# Substitutions in a nanobody designed against orange carotenoid protein

The target was orange carotenoid protein from Cyanobacteriota.

Target sequence: MTYTLNAPAAVSAGLAAPVSNAIAAFKGLTTDEQLGLLWVLYDNMGRSITPAAPGAARLQFAEGLLAQVKALSHTEQLQFMRDLVNRTSTSLTRAYGVLSNNTKLAFWFQLAEEMRGGTIVPVPITYQLGAAGQAVFGQISKLDFNQQITIMRQAVVTMGVDPLA

Starting nanobody, numbered sequentially along the chain: QVQLVETGGGLVQPGGSLRLSCTASGFTFGDFNMYWVRQAPGKGLEWLSGISKDGSKTSYARSVKGRFTISRDNAKNTLYLQMNSLQPDDTAVYFCVKPDGDPEDEDDDDYWGQGTQVTVSS

A model of the two together, with the target as the first chain:
Amino acid sequence: MTYTLNAPAAVSAGLAAPVSNAIAAFKGLTTDEQLGLLWVLYDNMGRSITPAAPGAARLQFAEGLLAQVKALSHTEQLQFMRDLVNRTSTSLTRAYGVLSNNTKLAFWFQLAEEMRGGTIVPVPITYQLGAAGQAVFGQISKLDFNQQITIMRQAVVTMGVDPLA
Amino acid sequence: QVQLVETGGGLVQPGGSLRLSCTASGFTFGDFNMYWVRQAPGKGLEWLSGISKDGSKTSYARSVKGRFTISRDNAKNTLYLQMNSLQPDDTAVYFCVKPDGDPEDEDDDDYWGQGTQVTVSS
Repeated sequence: MTYTLNAPAAVSAGLAAPVSNAIAAFKGLTTDEQLGLLWVLYDNMGRSITPAAPGAARLQFAEGLLAQVKALSHTEQLQFMRDLVNRTSTSLTRAYGVLSNNTKLAFWFQLAEEMRGGTIVPVPITYQLGAAGQAVFGQISKLDFNQQITIMRQAVVTMGVDPLA
Repeated sequence: QVQLVETGGGLVQPGGSLRLSCTASGFTFGDFNMYWVRQAPGKGLEWLSGISKDGSKTSYARSVKGRFTISRDNAKNTLYLQMNSLQPDDTAVYFCVKPDGDPEDEDDDDYWGQGTQVTVSS
């Protein structure tokens, strides 16, 4: 299966009903449940995902934001992730808002790898989704790989704040 | 083709000022928001400031707010960054960026200039 960063994340109106229903269900979760579900989905995909490399400038831009987040305490890092989901305007959520759609997804994959390594606040080993998160996970995990990537992209591209809004 | 050319970099003492310019061609400049970003030695890219297509809205990263001013002259197809109170930590290559203006385009290509070096040292 060939994955490209040109997948249809920007045009949600053309999505199959199971995909659009899953996106809506995801966005109906609480902030921390959304973050937990993103992690569980990423971890469930295992090591089979290697995001296509965007151009060097796009990757460096996401790396630059990640470097700023890594300089925060773990408490502040978690607050940054919550601020992204809640669209709270801070200098960091505005910097995220500058990223292109594919770079936002790449940023989250890089962030998740740093969470696995402990540089970014890790998800506890004992973490389990609550009932609402498990139901949405069940919806998403039945879909094919490209559909799951589309859902994750749509979840993350609406996060953060347009710095010029 | 989109081209962005930054000028105005150089060596400056701490506390000094510089004005960067970015001359744009190959697109209708006044139809697009524009950004300034920088890359310090050995570090990733840092978004600094943005300005809306008509210049009515601006935004700044906390690291430069109050010291840097973004502006544009759409008649001259030129973006500016006035940098005041420069400090050694401002040493970087500075780039102007034309963001992709179509959020429905999955191939979100931002266009970047070659950059201009700013060095702040005593």

All structures and effects on binding described here were predicted by computation, and none was measured experimentally.

## Round 1: glutamate 104 to phenylalanine and aspartate 110 to glutamate

These two CDR3 substitutions left computed binding about the same, and the starting design remained the template. Binder Glu104 had only grazed target Ala10, and Phe104 found no lasting partner. Glu110, like the aspartate before it, stayed at the fringe of target Arg58. The nanobody shifted, and its Glu106 lost a backbone hydrogen bond to target Asn102 at no evident net cost.

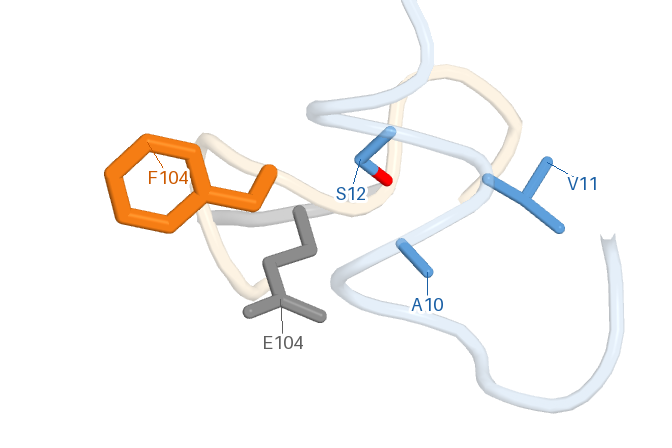
Glutamate 104 to phenylalanine near target Ala10, Val11 and Ser12, with the old side chain gray, the new one orange and target residues blue. Throughout, dashed lines are the polar contacts of just the one model drawn; some don't hold up in repeat predictions, and the text doesn't count them.

## Round 2: glutamate 104 to aspartate and glutamate 106 to aspartate

Computed binding went up when both CDR3 side chains were shortened, and this variant became the template. In a shifted pose, binder Asp104 formed a hydrogen bond to target Asn101, while Asp106 bonded to target Asn102, which Glu106 had engaged through its backbone. Binder Ser59 gained a hydrogen bond to target Arg94, although binder Lys65 now lay near that like charge and binder Asp109 lost its salt bridge to target Arg58. The shorter acids may have suited the two asparagines, but their contributions were not separated.

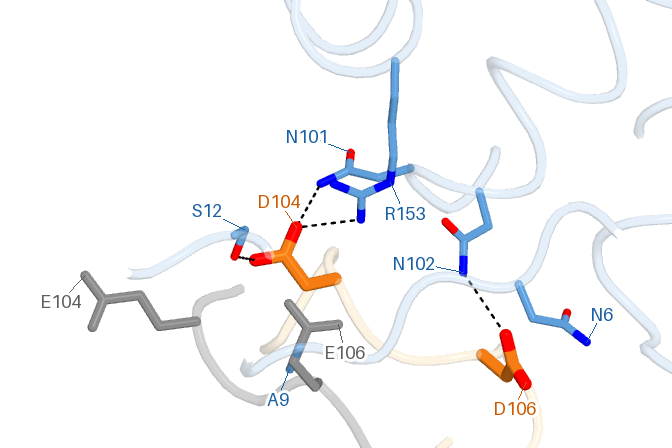
Glutamates 104 and 106 to aspartate near target Asn101 and Asn102, with the old binder superposed on the new pose.

## Round 3: threonine 58 to serine and proline 99 to glutamine

This pair underperformed the template in silico and was dropped. Binder Thr58 in CDR2 had brushed target Pro163 and Leu164, and Pro99 in CDR3 had brushed target Arg58. The variant could not be placed reliably. Such marginal contacts did not explain the decline, though removing proline may have loosened the base of CDR3.

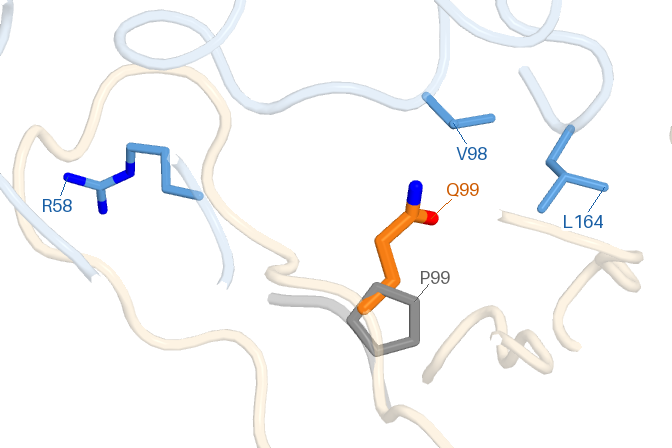
Proline 99 to glutamine, with target Arg58, Val98 and Leu164.

## Round 4: proline 103 to isoleucine and aspartate 104 to leucine

With two aliphatic side chains introduced into CDR3, computed binding went down, and the template was retained. Binder Ile103 rested against target Asn101 but kept only part of the backbone hydrogen bonding that Pro103 had made there. Leu104 lost the aspartate's bond to the same asparagine, and its backbone bonded to target Ser12 as the pose moved. Nonpolar contact seemed a poor replacement for polar pairing at this spot.

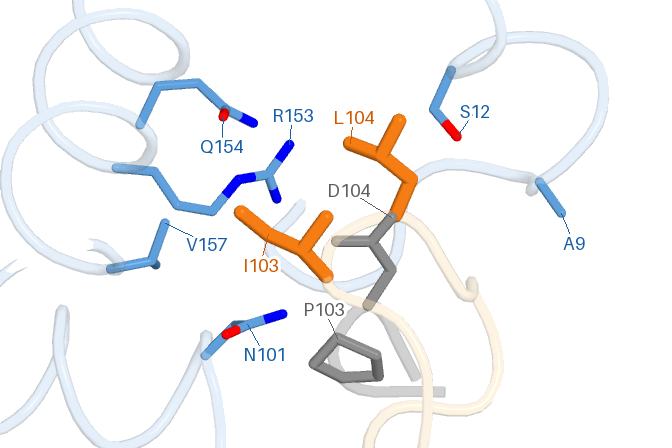
Proline 103 to isoleucine and aspartate 104 to leucine, with target Ser12, Asn101 and Arg153.

## Round 5: aspartate 107 to tyrosine and aspartate 110 to glutamate

The template outperformed this CDR3 variant in silico and stayed in place. Both binder aspartates had engaged target Arg58, Asp107 by a hydrogen bond to its backbone and Asp110 by a salt bridge. In the altered pose, Tyr107 had no persistent contact, and Glu110 only skimmed target Arg58 and Ser100. Conserving the charge at position 110 was thus not enough to preserve the bridge in this variant.

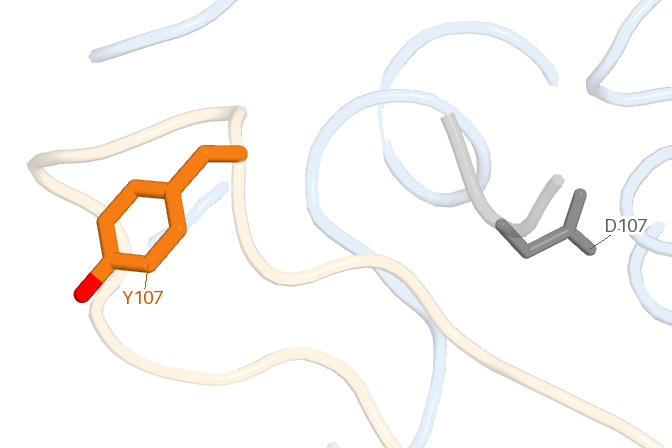
Aspartate 107 to tyrosine, with the old binder superposed on the new pose and no target residue near enough to draw.

## Round 6: serine 52 to aspartate, lysine 57 to tyrosine and proline 103 to tyrosine

Computed binding went down sharply, and none of the three substitutions was kept. In CDR2, Lys57 had lain along target Leu164 and Ala165 and hydrogen-bonded to the latter's backbone, while Ser52 had just reached target Leu164. Pro103 in CDR3 had made backbone bonds to target Asn101. No dependable pose emerged, so disruption of either patch could have been responsible.

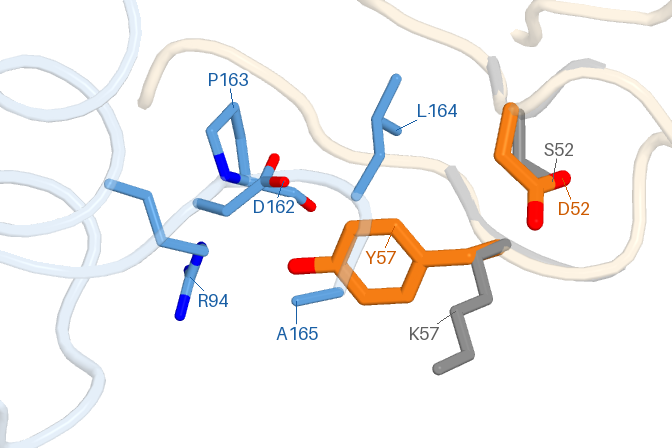
Lysine 57 to tyrosine and serine 52 to aspartate, overlaid on the template's pose near target Pro163, Leu164 and Ala165.

## Round 7: lysine 57 to tryptophan and proline 99 to aspartate

The variant underperformed by a wide margin in silico and was discarded. Its placement was too uncertain to assign new contacts. A bulky aromatic ring may have been unable to follow the target's C-terminal residues as the flexible, positive Lys57 of the binder had. However, binder Pro99, only loosely in touch with target Arg58, had also been replaced in the unfavorable round 3.

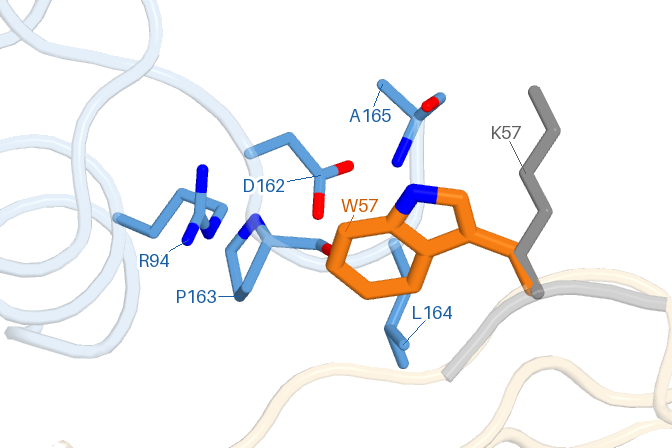
Lysine 57 to tryptophan, overlaid on the template's pose near target Pro163, Leu164 and Ala165.

## Round 8: isoleucine 51 to threonine, lysine 57 to methionine and aspartate 106 to tyrosine

Together these substitutions brought computed binding down, leaving the template unchanged. Binder position 51 in CDR2 remained peripheral to target Leu164. Met57, lacking lysine's amino group, lost the hydrogen bond to target Ala165, and Tyr106 exchanged the bond to target Asn102 for contact with target Ile149. The shifted pose added hydrogen bonds to target Val98 and Ser100 but lost others to target Arg94 and Asn101, apparently an unfavorable trade.

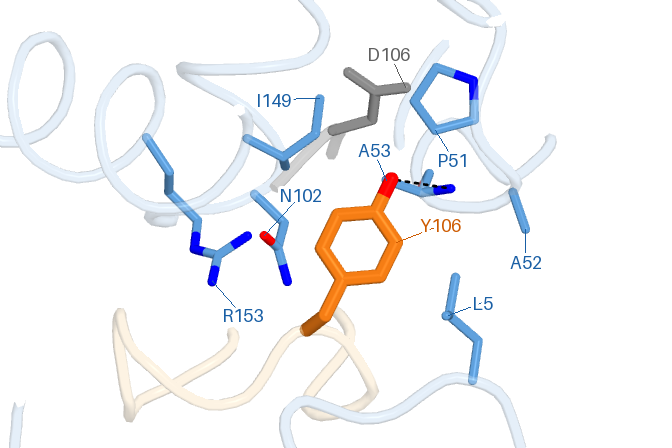
Aspartate 106 to tyrosine near target Asn102, Ile149 and Arg153, with the old binder superposed on the new pose.

## Round 9: serine 59 to glycine and aspartate 100 to serine

In silico, this combination underperformed the template and was set aside. Ser59 in CDR2 had hydrogen-bonded to target Arg94 and leaned on target Pro163, whereas Asp100 in CDR3 had scarcely met target Arg58. Loss of the Ser59 hydroxyl was a plausible cause, although the variant gave no trustworthy pose to check this against.

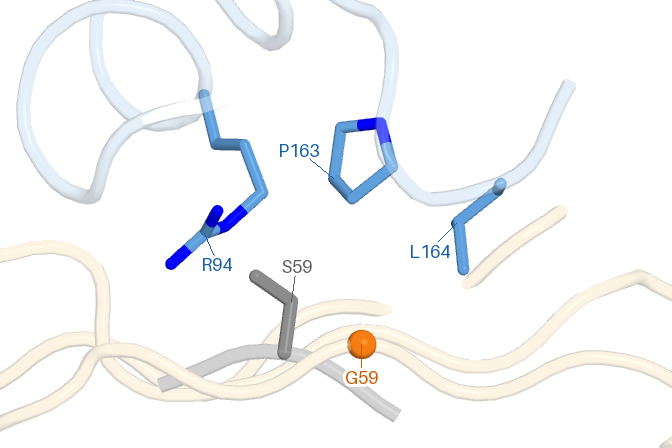
Serine 59 to glycine, with target Arg94, Pro163 and Leu164.

## Round 10: aspartate 100 to isoleucine and aspartate 105 to serine

Removing these two CDR3 acids sent computed binding down, so the template kept both. They had made only glancing contact with target Arg58 and Ser100, respectively. The variant's position on the target was uncertain, and the contacts offered no clear explanation.

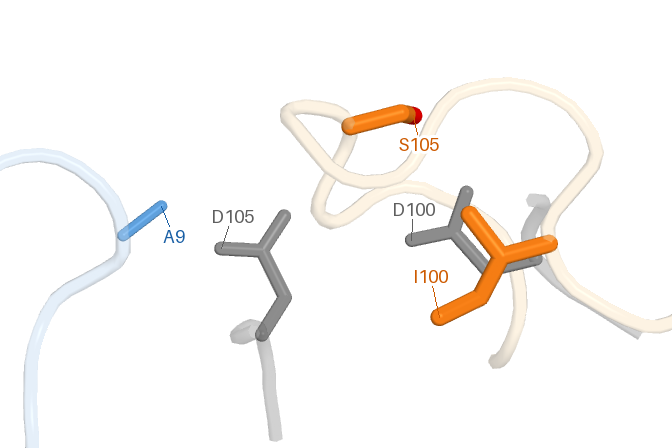
Aspartate 100 to isoleucine and aspartate 105 to serine, overlaid on the template's pose near target Ala9.

## Round 11: proline 103 to glutamate and aspartate 110 to tryptophan

This CDR3 variant outperformed the template in silico and replaced it. Binder Trp110 gave up the aspartate's salt bridge to target Arg58 and settled against target Phe61. Glu103 made no stable contact, forfeiting the proline's backbone bonds to target Asn101, while framework Gln39 gained a hydrogen bond to target Gln60. Covering the phenylalanine with a large aromatic ring probably helped outweigh the polar losses, though the tryptophan was not tested alone.

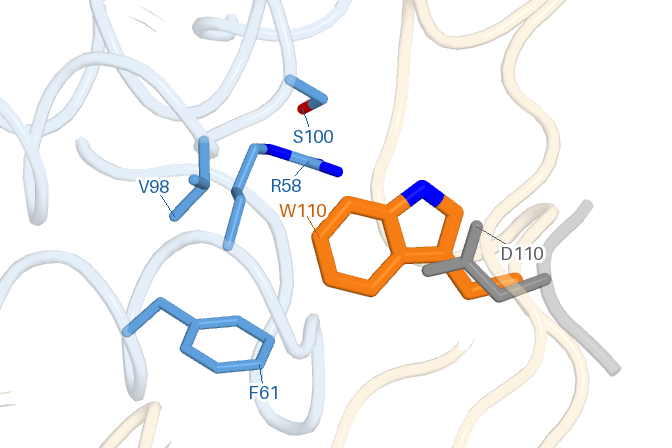
Aspartate 110 to tryptophan, with target Arg58, Phe61, Val98 and Ser100.

## Round 12: tyrosine 35 to tryptophan and aspartate 105 to glutamine

Computed binding went down with this pair, which was not carried forward. Tyr35 in CDR1 had sat against target Val98, whereas Trp35 met target Leu164 in a different pose. In CDR3, Gln105 lost the aspartate's faint contacts with target Ser100, Asn101 and Arg153. The larger ring may not have fitted the space that tyrosine occupied.

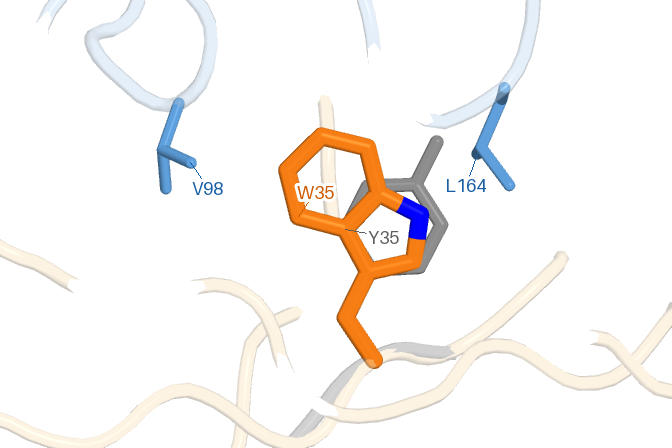
Tyrosine 35 to tryptophan near target Val98 and Leu164, with the old binder superposed on the new pose.

## Round 13: aspartate 54 to serine and tryptophan 110 to glutamate

The resulting design underperformed in silico, and the template stood. Position 54 in CDR2 had no consistent contact before or after. Binder Glu110 only brushed target Arg58, Phe61 and Thr103, and framework Leu45 lost its backbone hydrogen bond to target Gln60 as the pose shifted. This supported the inference that the contact between binder Trp110 and target Phe61 mattered.

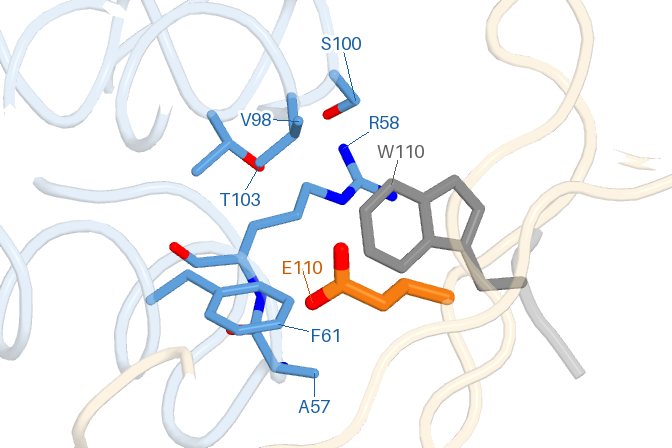
Tryptophan 110 to glutamate, with target Arg58, Phe61 and Thr103.

## Round 14: glycine 30 to serine, serine 52 to glycine and aspartate 107 to glutamate

Computed binding went up, and all three substitutions entered the template. Position 30 in CDR1 still had no regular partner, and position 52 in CDR2 still grazed target Leu164. Binder Asp107 had by now been touching target Arg58 and Phe61 and hydrogen-bonding to target Ser100 and Thr103. Glu107 left the arginine but kept the rest, fitted closely against the serine and threonine, and added a bond to the serine's backbone. Its longer reach was the likeliest explanation, although no variant isolated it.

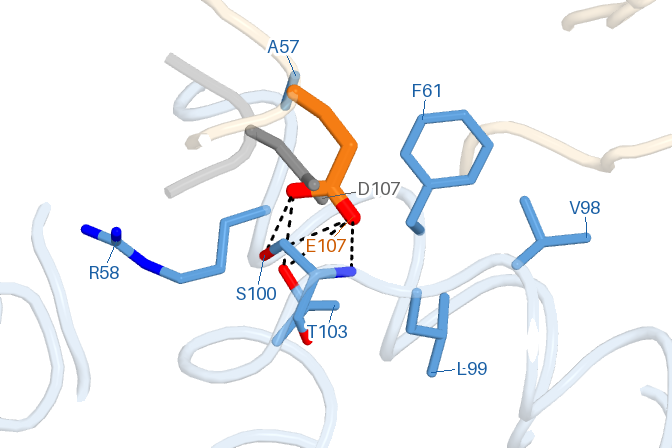
Aspartate 107 to glutamate, with target Arg58, Phe61, Ser100 and Thr103.

## Round 15: tyrosine 35 to glycine and serine 59 to isoleucine

This variant greatly underperformed the template in silico and was not adopted. It could not be positioned with confidence. Glycine removed the CDR1 ring that had covered target Val98, and isoleucine removed the CDR2 hydroxyl that had bonded to target Arg94. Either loss could have contributed, consistent with rounds 9 and 12.

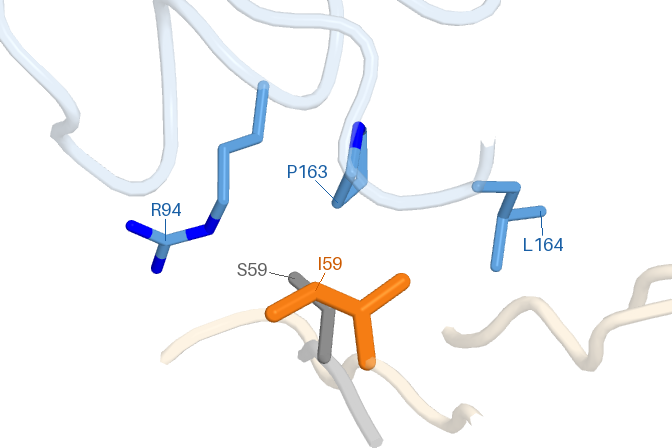
Serine 59 to isoleucine, with target Arg94, Pro163 and Leu164.

## The final design and the target's preferences

The best design was the template from round 14, which far outperformed the starting nanobody in silico. It differed from the start by Ser30, Gly52, Glu103, Asp104, Asp106, Glu107 and Trp110, and its interface was predicted with moderate confidence.

Final sequence: QVQLVETGGGLVQPGGSLRLSCTASGFTFSDFNMYWVRQAPGKGLEWLSGIGKDGSKTSYARSVKGRFTISRDNAKNTLYLQMNSLQPDDTAVYFCVKPDGDEDDDEDDWYWGQGTQVTVSS

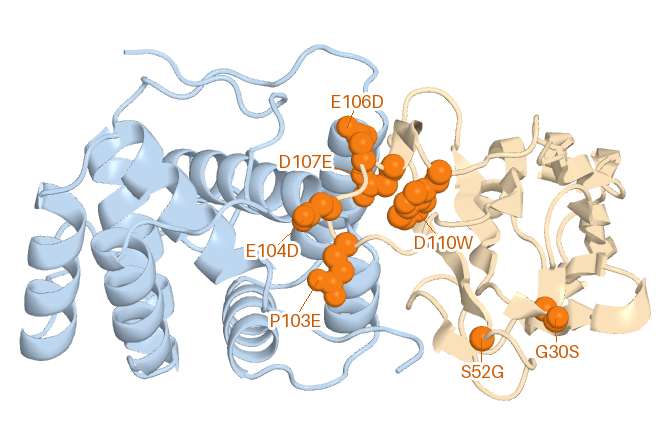
The final complex, with the target pale blue, the binder pale orange and side chains that differ from the start as orange spheres.

The predictions favored a hydrophobic center, with binder Val37, Leu45, Trp110 and Trp112 around target Phe61, and binder Tyr35 and Trp47 against target Val98. Binder Gln39 and the Leu45 backbone added hydrogen bonds to target Gln60. In CDR2, the favored residues were lysine at 57, reaching target Leu164 and Ala165, and a small hydroxyl-bearing serine at 59, beside target Arg94 and Pro163.

In CDR3, the predictions favored acids of particular lengths: aspartate at 104 and 106, and glutamate at 107 against target Ser100 and Thr103. Partners in this loop varied between models, and binder Asp106 ended in a salt bridge with target Arg58.

The predictions disfavored variants that replaced binder Tyr35, Lys57, Ser59, Pro99 or Trp110, or that exchanged the hydrogen-bonding aspartates at 104, 106 or 107 for leucine or tyrosine. Because every round combined substitutions, these preferences for individual positions remained inferences.